Nanobody design against a RelE/ParE family toxin

The surface this nanobody covered was a stretch of beta strands and adjoining loops on a type II toxin-antitoxin system RelE/ParE family toxin from Actinomycetes. Nobody measured binding here; every structure and outcome came from computational prediction. Residues are numbered sequentially along each chain, without an antibody numbering scheme.

The target: MSDWTWEYNPDADNVVGDLPDLHRRDVEDLARRIAEAVGVRRIGHPFDIQESASGVKTHAEGSVMIWYQEDYRDDVVLILRVQHYLAPAAAPDRED

The starting nanobody: QVQLQESGGGLVQPGGSLRLSCAASGSISSFDALGWYRQAPGKQREQVATIFNNGATVYADSVKGRFTISRDNAKNTVYLQMNSLKPEDTAVYYCNADRWSLRRGETNSWGQGTQVTVSS

The two are predicted to dock like this:
Amino acid sequence: MSDWTWEYNPDADNVVGDLPDLHRRDVEDLARRIAEAVGVRRIGHPFDIQESASGVKTHAEGSVMIWYQEDYRDDVVLILRVQHYLAPAAAPDRED
Amino acid sequence: QVQLQESGGGLVQPGGSLRLSCAASGSISSFDALGWYRQAPGKQREQVATIFNNGATVYADSVKGRFTISRDNAKNTVYLQMNSLKPEDTAVYYCNADRWSLRRGETNSWGQGTQVTVSS
């Protein structure tokens, strides 16, 4: 059984470099779940040389959207872009 | 490039309602996310509500339960229903459409904004 993994493409700095660490952890948990789901869906699916990757797919969860691609040659989910669609509410200034 | 035009703003008393519309010059069904933002004087622009291509919605905590985002793909229009308006909702409201692709990267379209004023 193929073990699907995930990775940032081109790299983490380009995809999530502007995200706080807490938000990056949430993205990476989501990426792992996407890769697991793809791996289950692809069980028994032979590699097709004419379709080495999916088109761009999206996954929205909470306030985050992830754009990704399924790479069937390497059994990897490529995380292409991450966007947060809500800013956190501003903290009160009484916090020091 | 899609053009967005907001309408429906105005002056309203606290507790009142307004419905904002954002008309697009082209199809909105191909965008990944459609949203409303607002900017009050002296503040940074903030996100208010987003509707994703899968139909899921998300709201800023300050507007949850009072505001509802929706879309009508046949009319290429995004709506923001604003109920129980408060003075702190006073701002210019902007519509945004976000799409990303491998070929073009990020493509964001913004409207010109519509003023909402909540005052007694």

At the outset, the binder's CDR1 lay against the target's Met65, Trp67 and Tyr85. CDR2 ran from Thr58 and Ala60 across to Tyr85 and Leu86, while CDR3 covered Val56, Trp67, Leu80 and Arg81. A script chose the mutations, applying each set to the running best.

Step 1. Given A33F in CDR1 and W100V in CDR3, predicted binding dropped steeply. The binder's Ala33 had rested on the target's Tyr85, and Trp100 had covered Val56, Trp67, Leu80 and Arg81. The variant could not be placed reliably. Crowding at 33 and lost coverage at 100 were both plausible causes.

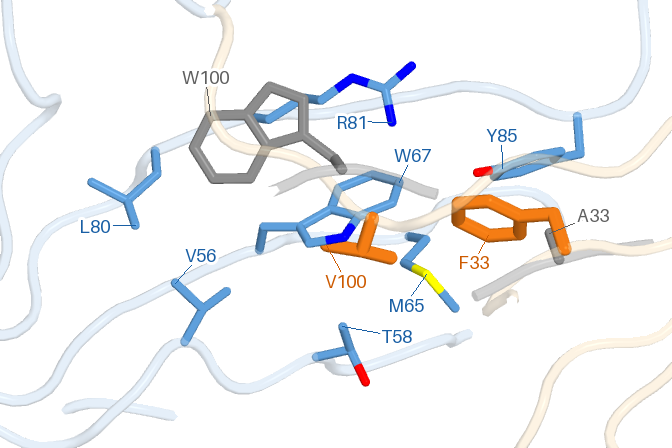
A33F and W100V laid onto the earlier pose near target Trp67, Arg81 and Tyr85, with old side chains gray, new ones orange and target residues blue. Only one of the repeated predictions is pictured each time, with dashes for its possible hydrogen bonds; the text counts only contacts that most of the models share.

Step 2. The A33Y and W100Y variant was judged severely detrimental to predicted binding, again without a dependable pose. Position 100 stayed aromatic this time, which cast suspicion on the large ring replacing alanine beside the target's Tyr85, though the pair could not prove it.

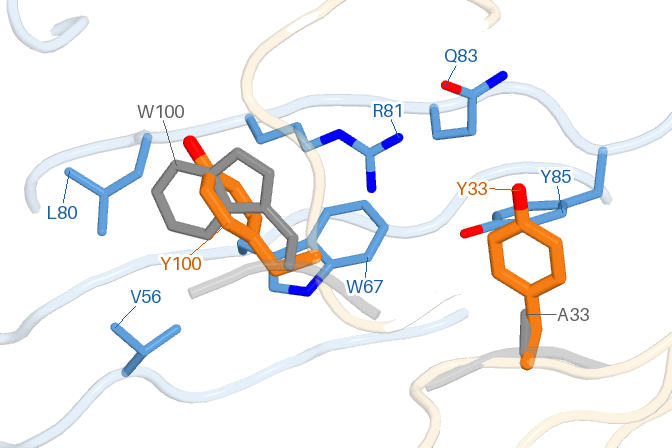
A33Y and W100Y laid onto the earlier pose near target Trp67, Arg81 and Tyr85.

Step 3. D98F and W100F, both in CDR3, brought a gain in predicted complex formation and became the running best. Asp98 had formed a salt bridge with the target's Arg81 and a hydrogen bond with Tyr85; Phe98 instead packed against Trp67 and Arg81. Phe100 kept the tryptophan's partners except Val56. Aromatic rings can lie along an arginine as well as against a tryptophan, which may explain why the two together outweighed the lost polar bonds.

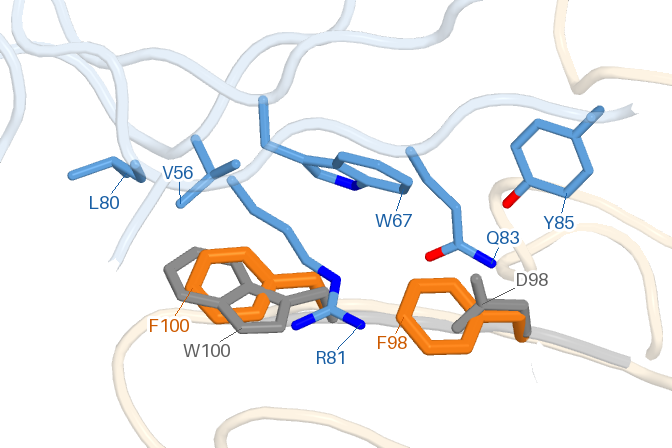
D98F and W100F beside target Trp67, Leu80, Arg81 and Tyr85.

Step 4. With F100Y, predicted binding stayed about level, and the running best kept its phenylalanine. Tyrosine met the same target residues, Trp67, Leu80 and Arg81, so its hydroxyl seemed tolerated but unused. That also made Tyr100 a less likely culprit in step 2.

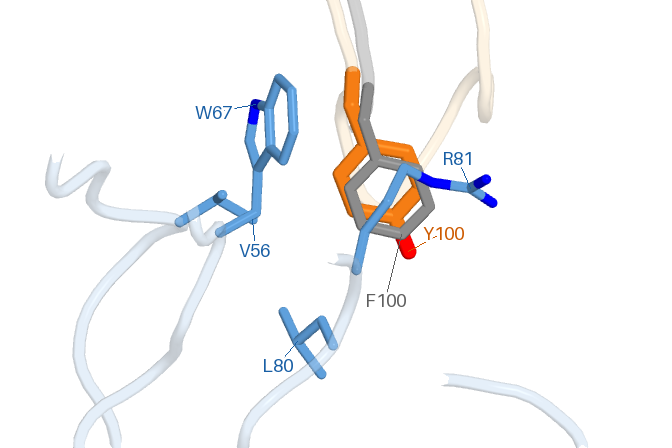
F100Y beside target Trp67, Leu80 and Arg81.

Step 5. The verdict on N54P in CDR2 with F100P was a heavy predicted loss, and no trustworthy complex emerged. Asn54 had only grazed the target's Ala60, whereas Phe100 had lain on Trp67, Leu80 and Arg81. Losing that ring could have been enough, but either proline might also have distorted its loop.

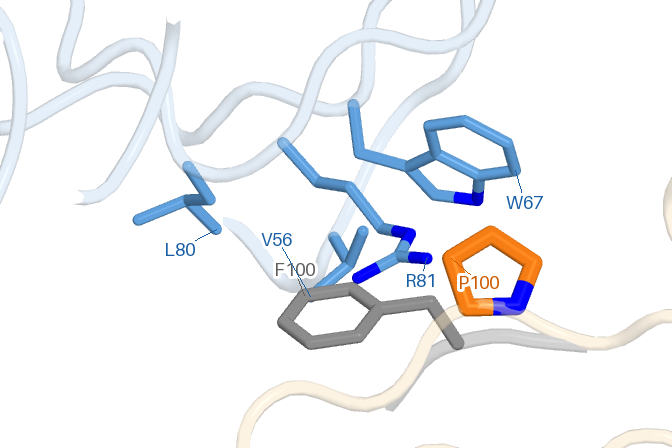
F100P laid onto the earlier pose near target Trp67, Leu80 and Arg81.

Step 6. For Y59W in CDR2 and F98W, the consequence was a large loss in modelled complex formation. Tyr59 had just brushed the target's Leu86, and Phe98 had sat against Trp67 and Arg81. Tryptophan may have been too bulky at either site, but without a credible pose this remained a guess.

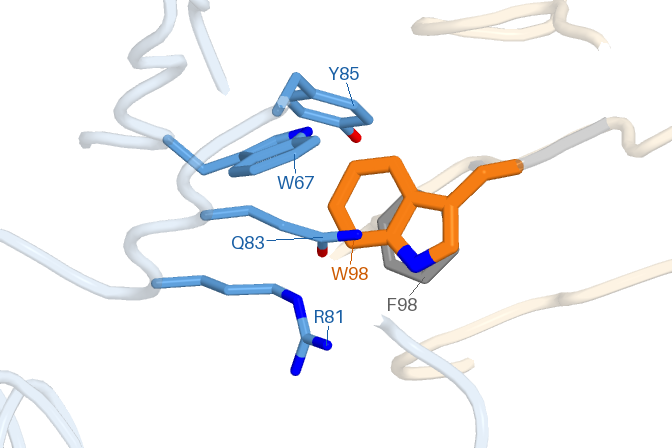
F98W laid onto the earlier pose near target Trp67, Arg81 and Tyr85.

Step 7. Predicted binding fell sharply with D32V and A33F in CDR1, and the binder found no convincing placement. Asp32 had packed on the target's Met65 and Trp67 and hydrogen-bonded to the latter, a bond valine's side chain cannot make. Ala33, beside Tyr85, had again given way to a ring. Every aromatic at 33 had fared badly, although always alongside another mutation.

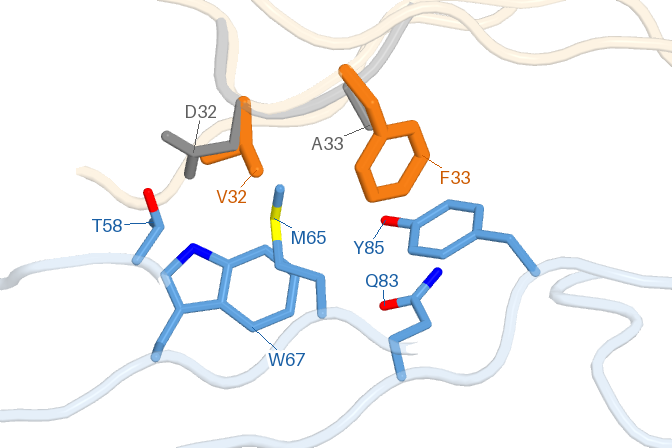
D32V and A33F laid onto the earlier pose near target Met65, Trp67 and Tyr85.

Step 8. The Y59M and F98V variant came out as detrimental to predicted binding. Met59 skimmed the target's Leu86 much as tyrosine had, while Val98 held Trp67 but no longer reached Arg81. The binder's framework Gln47 also stopped packing on Leu86. New contacts, from Asp32 to the target's Thr58 and from Phe100 to its Val56, did not compensate. The shorter side chain at 98 was the likelier cause.

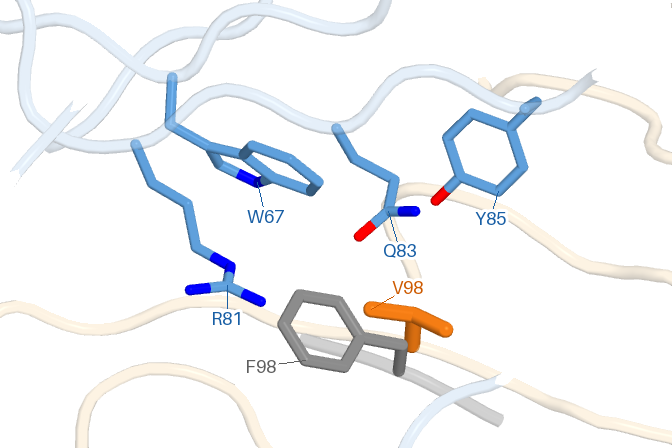
F98V beside target Trp67 and Arg81.

Step 9. F98T alone meant a major loss in predicted complex formation, with no reliable pose. This isolated the importance of the binder's position 98. Threonine offered neither phenylalanine's broad face for the target's Trp67 and Arg81 nor the original aspartate's charge, so it probably had no good way to engage this patch.

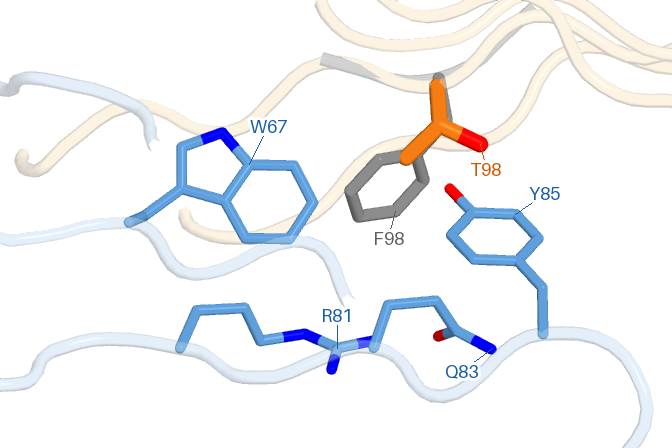
F98T laid onto the earlier pose near target Trp67 and Arg81.

Step 10. Given D32S, predicted binding dropped. Ser32 still packed on and hydrogen-bonded to the target's Trp67, but the aspartate's contact with Met65 was gone. The hydrogen bond alone was apparently not enough; aspartate's greater reach or its charge may also have mattered.

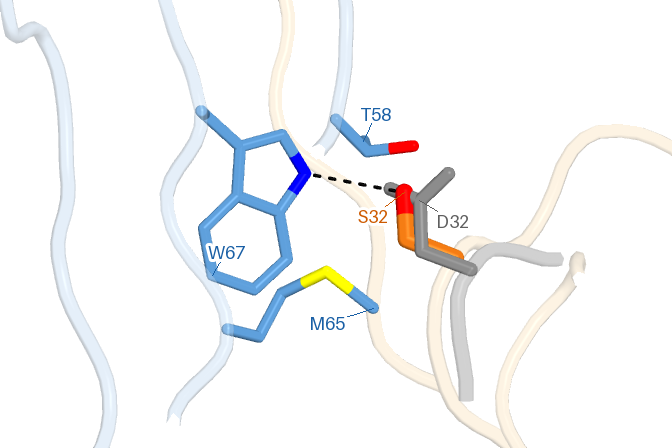
D32S beside target Thr58, Met65 and Trp67.

Step 11. A33V with A56N in CDR2 was judged beneficial to predicted binding, and both joined the running best. Where Ala33 had met only the target's Tyr85, Val33 also reached Met65 and Trp67. The binder's Asn56 lightly touched the target's Ala60, where alanine had made no lasting contact. A compact branched side chain plausibly filled a space too tight for a ring, although valine's share of the gain was never isolated.

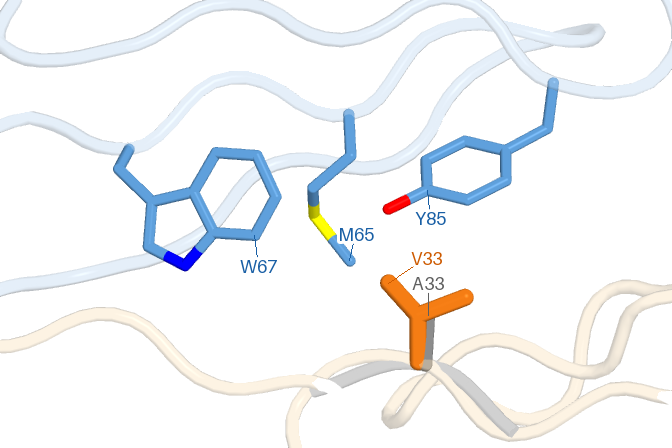
A33V beside target Met65, Trp67 and Tyr85.

Step 12. F98Y and L102W in CDR3 made no real difference to predicted complex formation, so neither was kept. Tyr98 retained the target's Trp67 but lost Arg81, and the binder's Glu106 also stopped packing on that arginine. Trp102 covered the target's Val56 and Leu80 just as leucine had, so its extra bulk won no new partner.

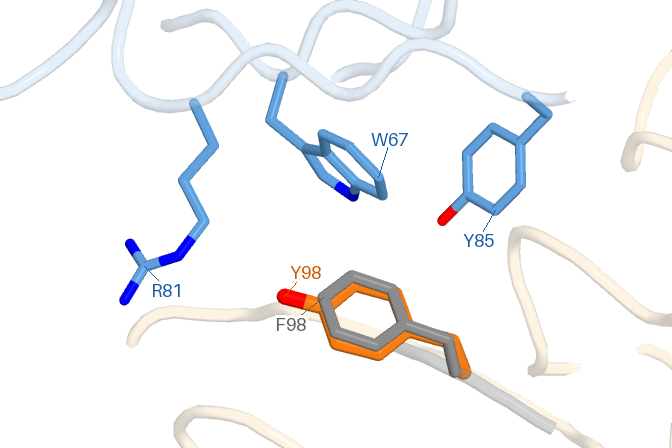
F98Y beside target Trp67, Arg81 and Tyr85.

Step 13. Predicted binding plunged with F52K in CDR2. Phe52 had spread over the target's Ala60, Ser63, Met65 and Tyr85. Lysine kept all but Ser63, yet the pose shifted, parting the binder's Val58 from Ser63 and Phe98 from Arg81. A flexible, charged chain seemed a poor substitute for a rigid ring on this largely nonpolar patch.

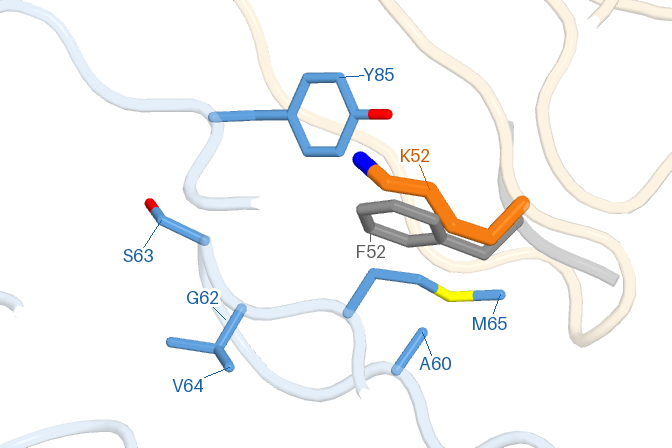
F52K beside target Ala60, Ser63, Met65 and Tyr85.

Step 14. The F52I and F100Y variant proved strongly detrimental in the prediction. Ile52 reached only the target's Ala60 and Met65, while Tyr100 kept its usual partners and added the target's Val56. The binder moved, and its Val58 left Ser63. Hydrogen bonds from its Asn53 to the target's Thr58 and from Asn54 to the Ala60 backbone also broke. Since F100Y had been neutral earlier, position 52 was the likely cause, suggesting that it needed a ring's shape as well as hydrophobicity.

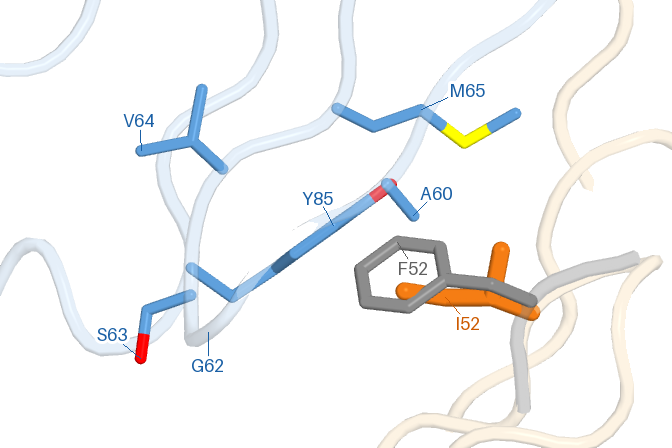
F52I beside target Ala60, Ser63, Met65 and Tyr85.

Step 15. F52T and N53W in CDR2 caused a large loss in predicted complex formation and left the pose uncertain. The pair removed both the ring over the target's Met65 and Tyr85 and the asparagine bonded to Thr58. This fitted the other replacements of Phe52, but said little about position 53 by itself.

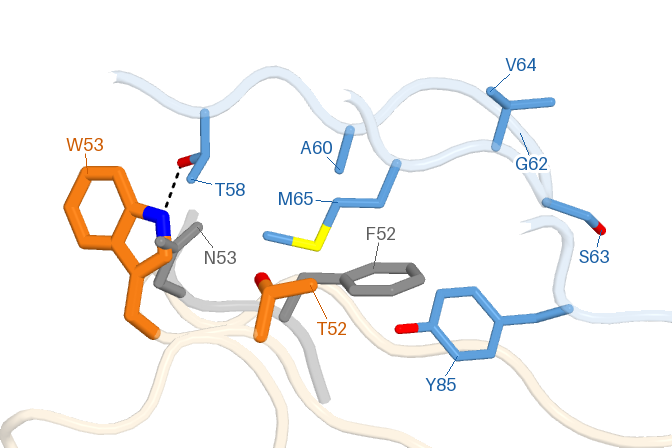
F52T and N53W laid onto the earlier pose near target Thr58, Ala60, Met65 and Tyr85.

Step 16. With D32G and T50S, the latter in CDR2, predicted binding declined. In the running best, Asp32 packed on the target's Thr58 and Trp67 and hydrogen-bonded to Trp67; glycine merely skimmed Met65 and Trp67. Ser50, lacking threonine's methyl, scarcely reached Tyr85, and the binder's Phe98 slipped off Arg81. Both truncations thinned the packing, so either could have contributed.

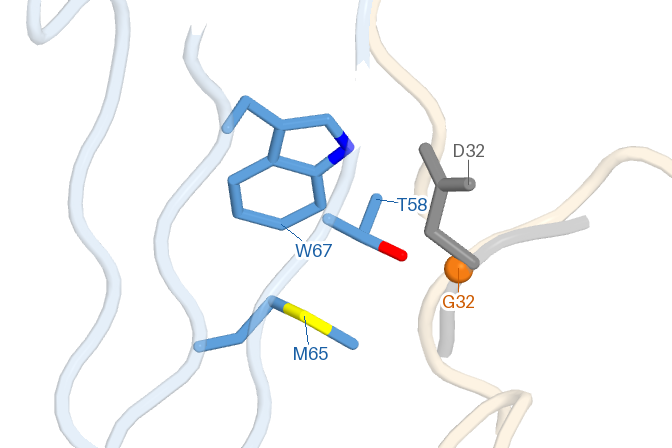
D32G beside target Thr58, Met65 and Trp67.

Step 17. The F100D and E106W variant, altered in CDR3, was judged highly damaging to predicted binding and gave no believable complex. Aspartate brought charge to where a ring had covered the target's Trp67, Leu80 and Arg81, while tryptophan removed the salt bridge from Glu106 to Arg81. The two costs could not be separated.

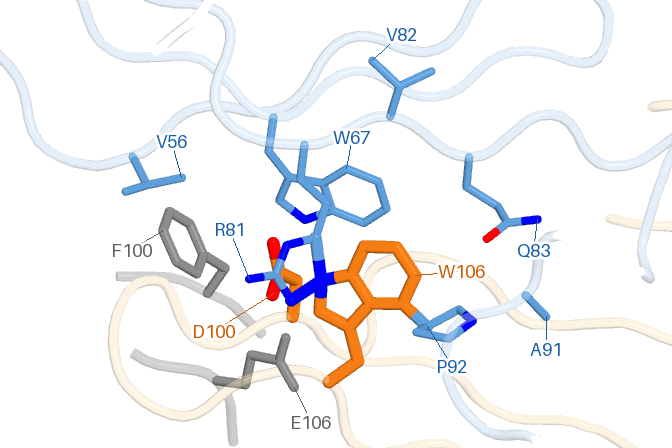
F100D and E106W laid onto the earlier pose near target Val56, Trp67 and Arg81.

Step 18. L102G yielded a gain in predicted complex formation and became the running best. Leu102 had packed on the target's Val56 and Leu80, whereas glycine only brushed Val56. The binder's Glu106 lost its packing on Arg81 but kept the salt bridge. The contacts did not explain this gain; perhaps glycine let CDR3 bend more comfortably.

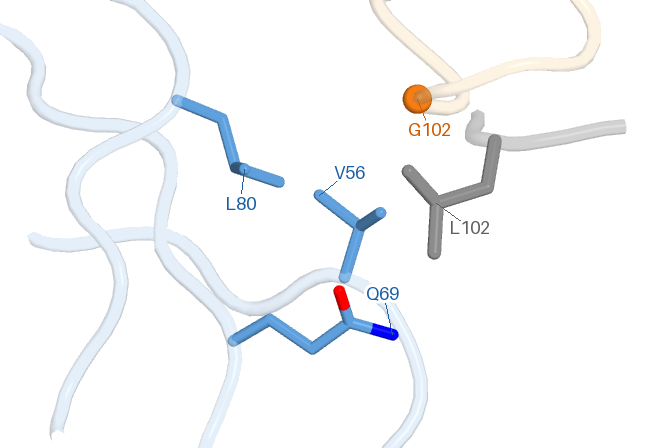
L102G beside target Val56 and Leu80.

The best design overall carried A33V, A56N, D98F, W100F and L102G. It was predicted to bind far better than the start, and its interface was modelled with confidence.

The final nanobody: QVQLQESGGGLVQPGGSLRLSCAASGSISSFDVLGWYRQAPGKQREQVATIFNNGNTVYADSVKGRFTISRDNAKNTVYLQMNSLKPEDTAVYYCNAFRFSGRRGETNSWGQGTQVTVSS

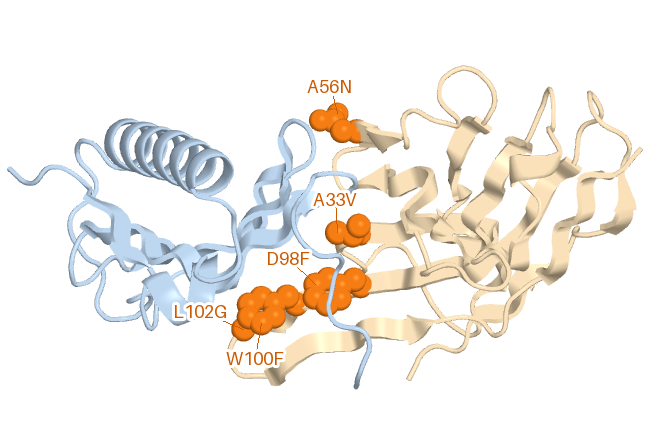
The whole final complex, with the target pale blue, the binder pale orange and side chains that differ from the start as orange spheres.

What did this target want from a binder? The predictions favored aromatic rings laid across its strands. The binder's Phe52 covered Ala60, Ser63, Met65 and Tyr85, and no replacement tried came close. Phe98 lay on Trp67, Arg81 and Gln83, and Phe100 on Trp67, Leu80 and Arg81. Tyrosine was tolerated at 100 and, within a pair, at 98. At 33 the favored design had a compact valine against Met65, Trp67 and Tyr85, and at 102 glycine was preferred to leucine.

Around that core, the predictions favored keeping Asp32 bonded to the target's Trp67. The final binder also retained Thr50 against Tyr85, hydrogen bonds from Asn53 and Asn54, and the salt bridge from Glu106 to Arg81, although Glu106 sat near the target's like-charged Asp96. None of those was tested alone, and the binder's Gln47 and Val58, both against Leu86, were never varied.

The predictions argued most directly against lysine at binder position 52, threonine at 98 and serine at 32. On the weaker evidence of paired mutations, they also discouraged aromatics at 33, isoleucine or threonine at 52, valine or tryptophan at 98, and giving up the ring at 100.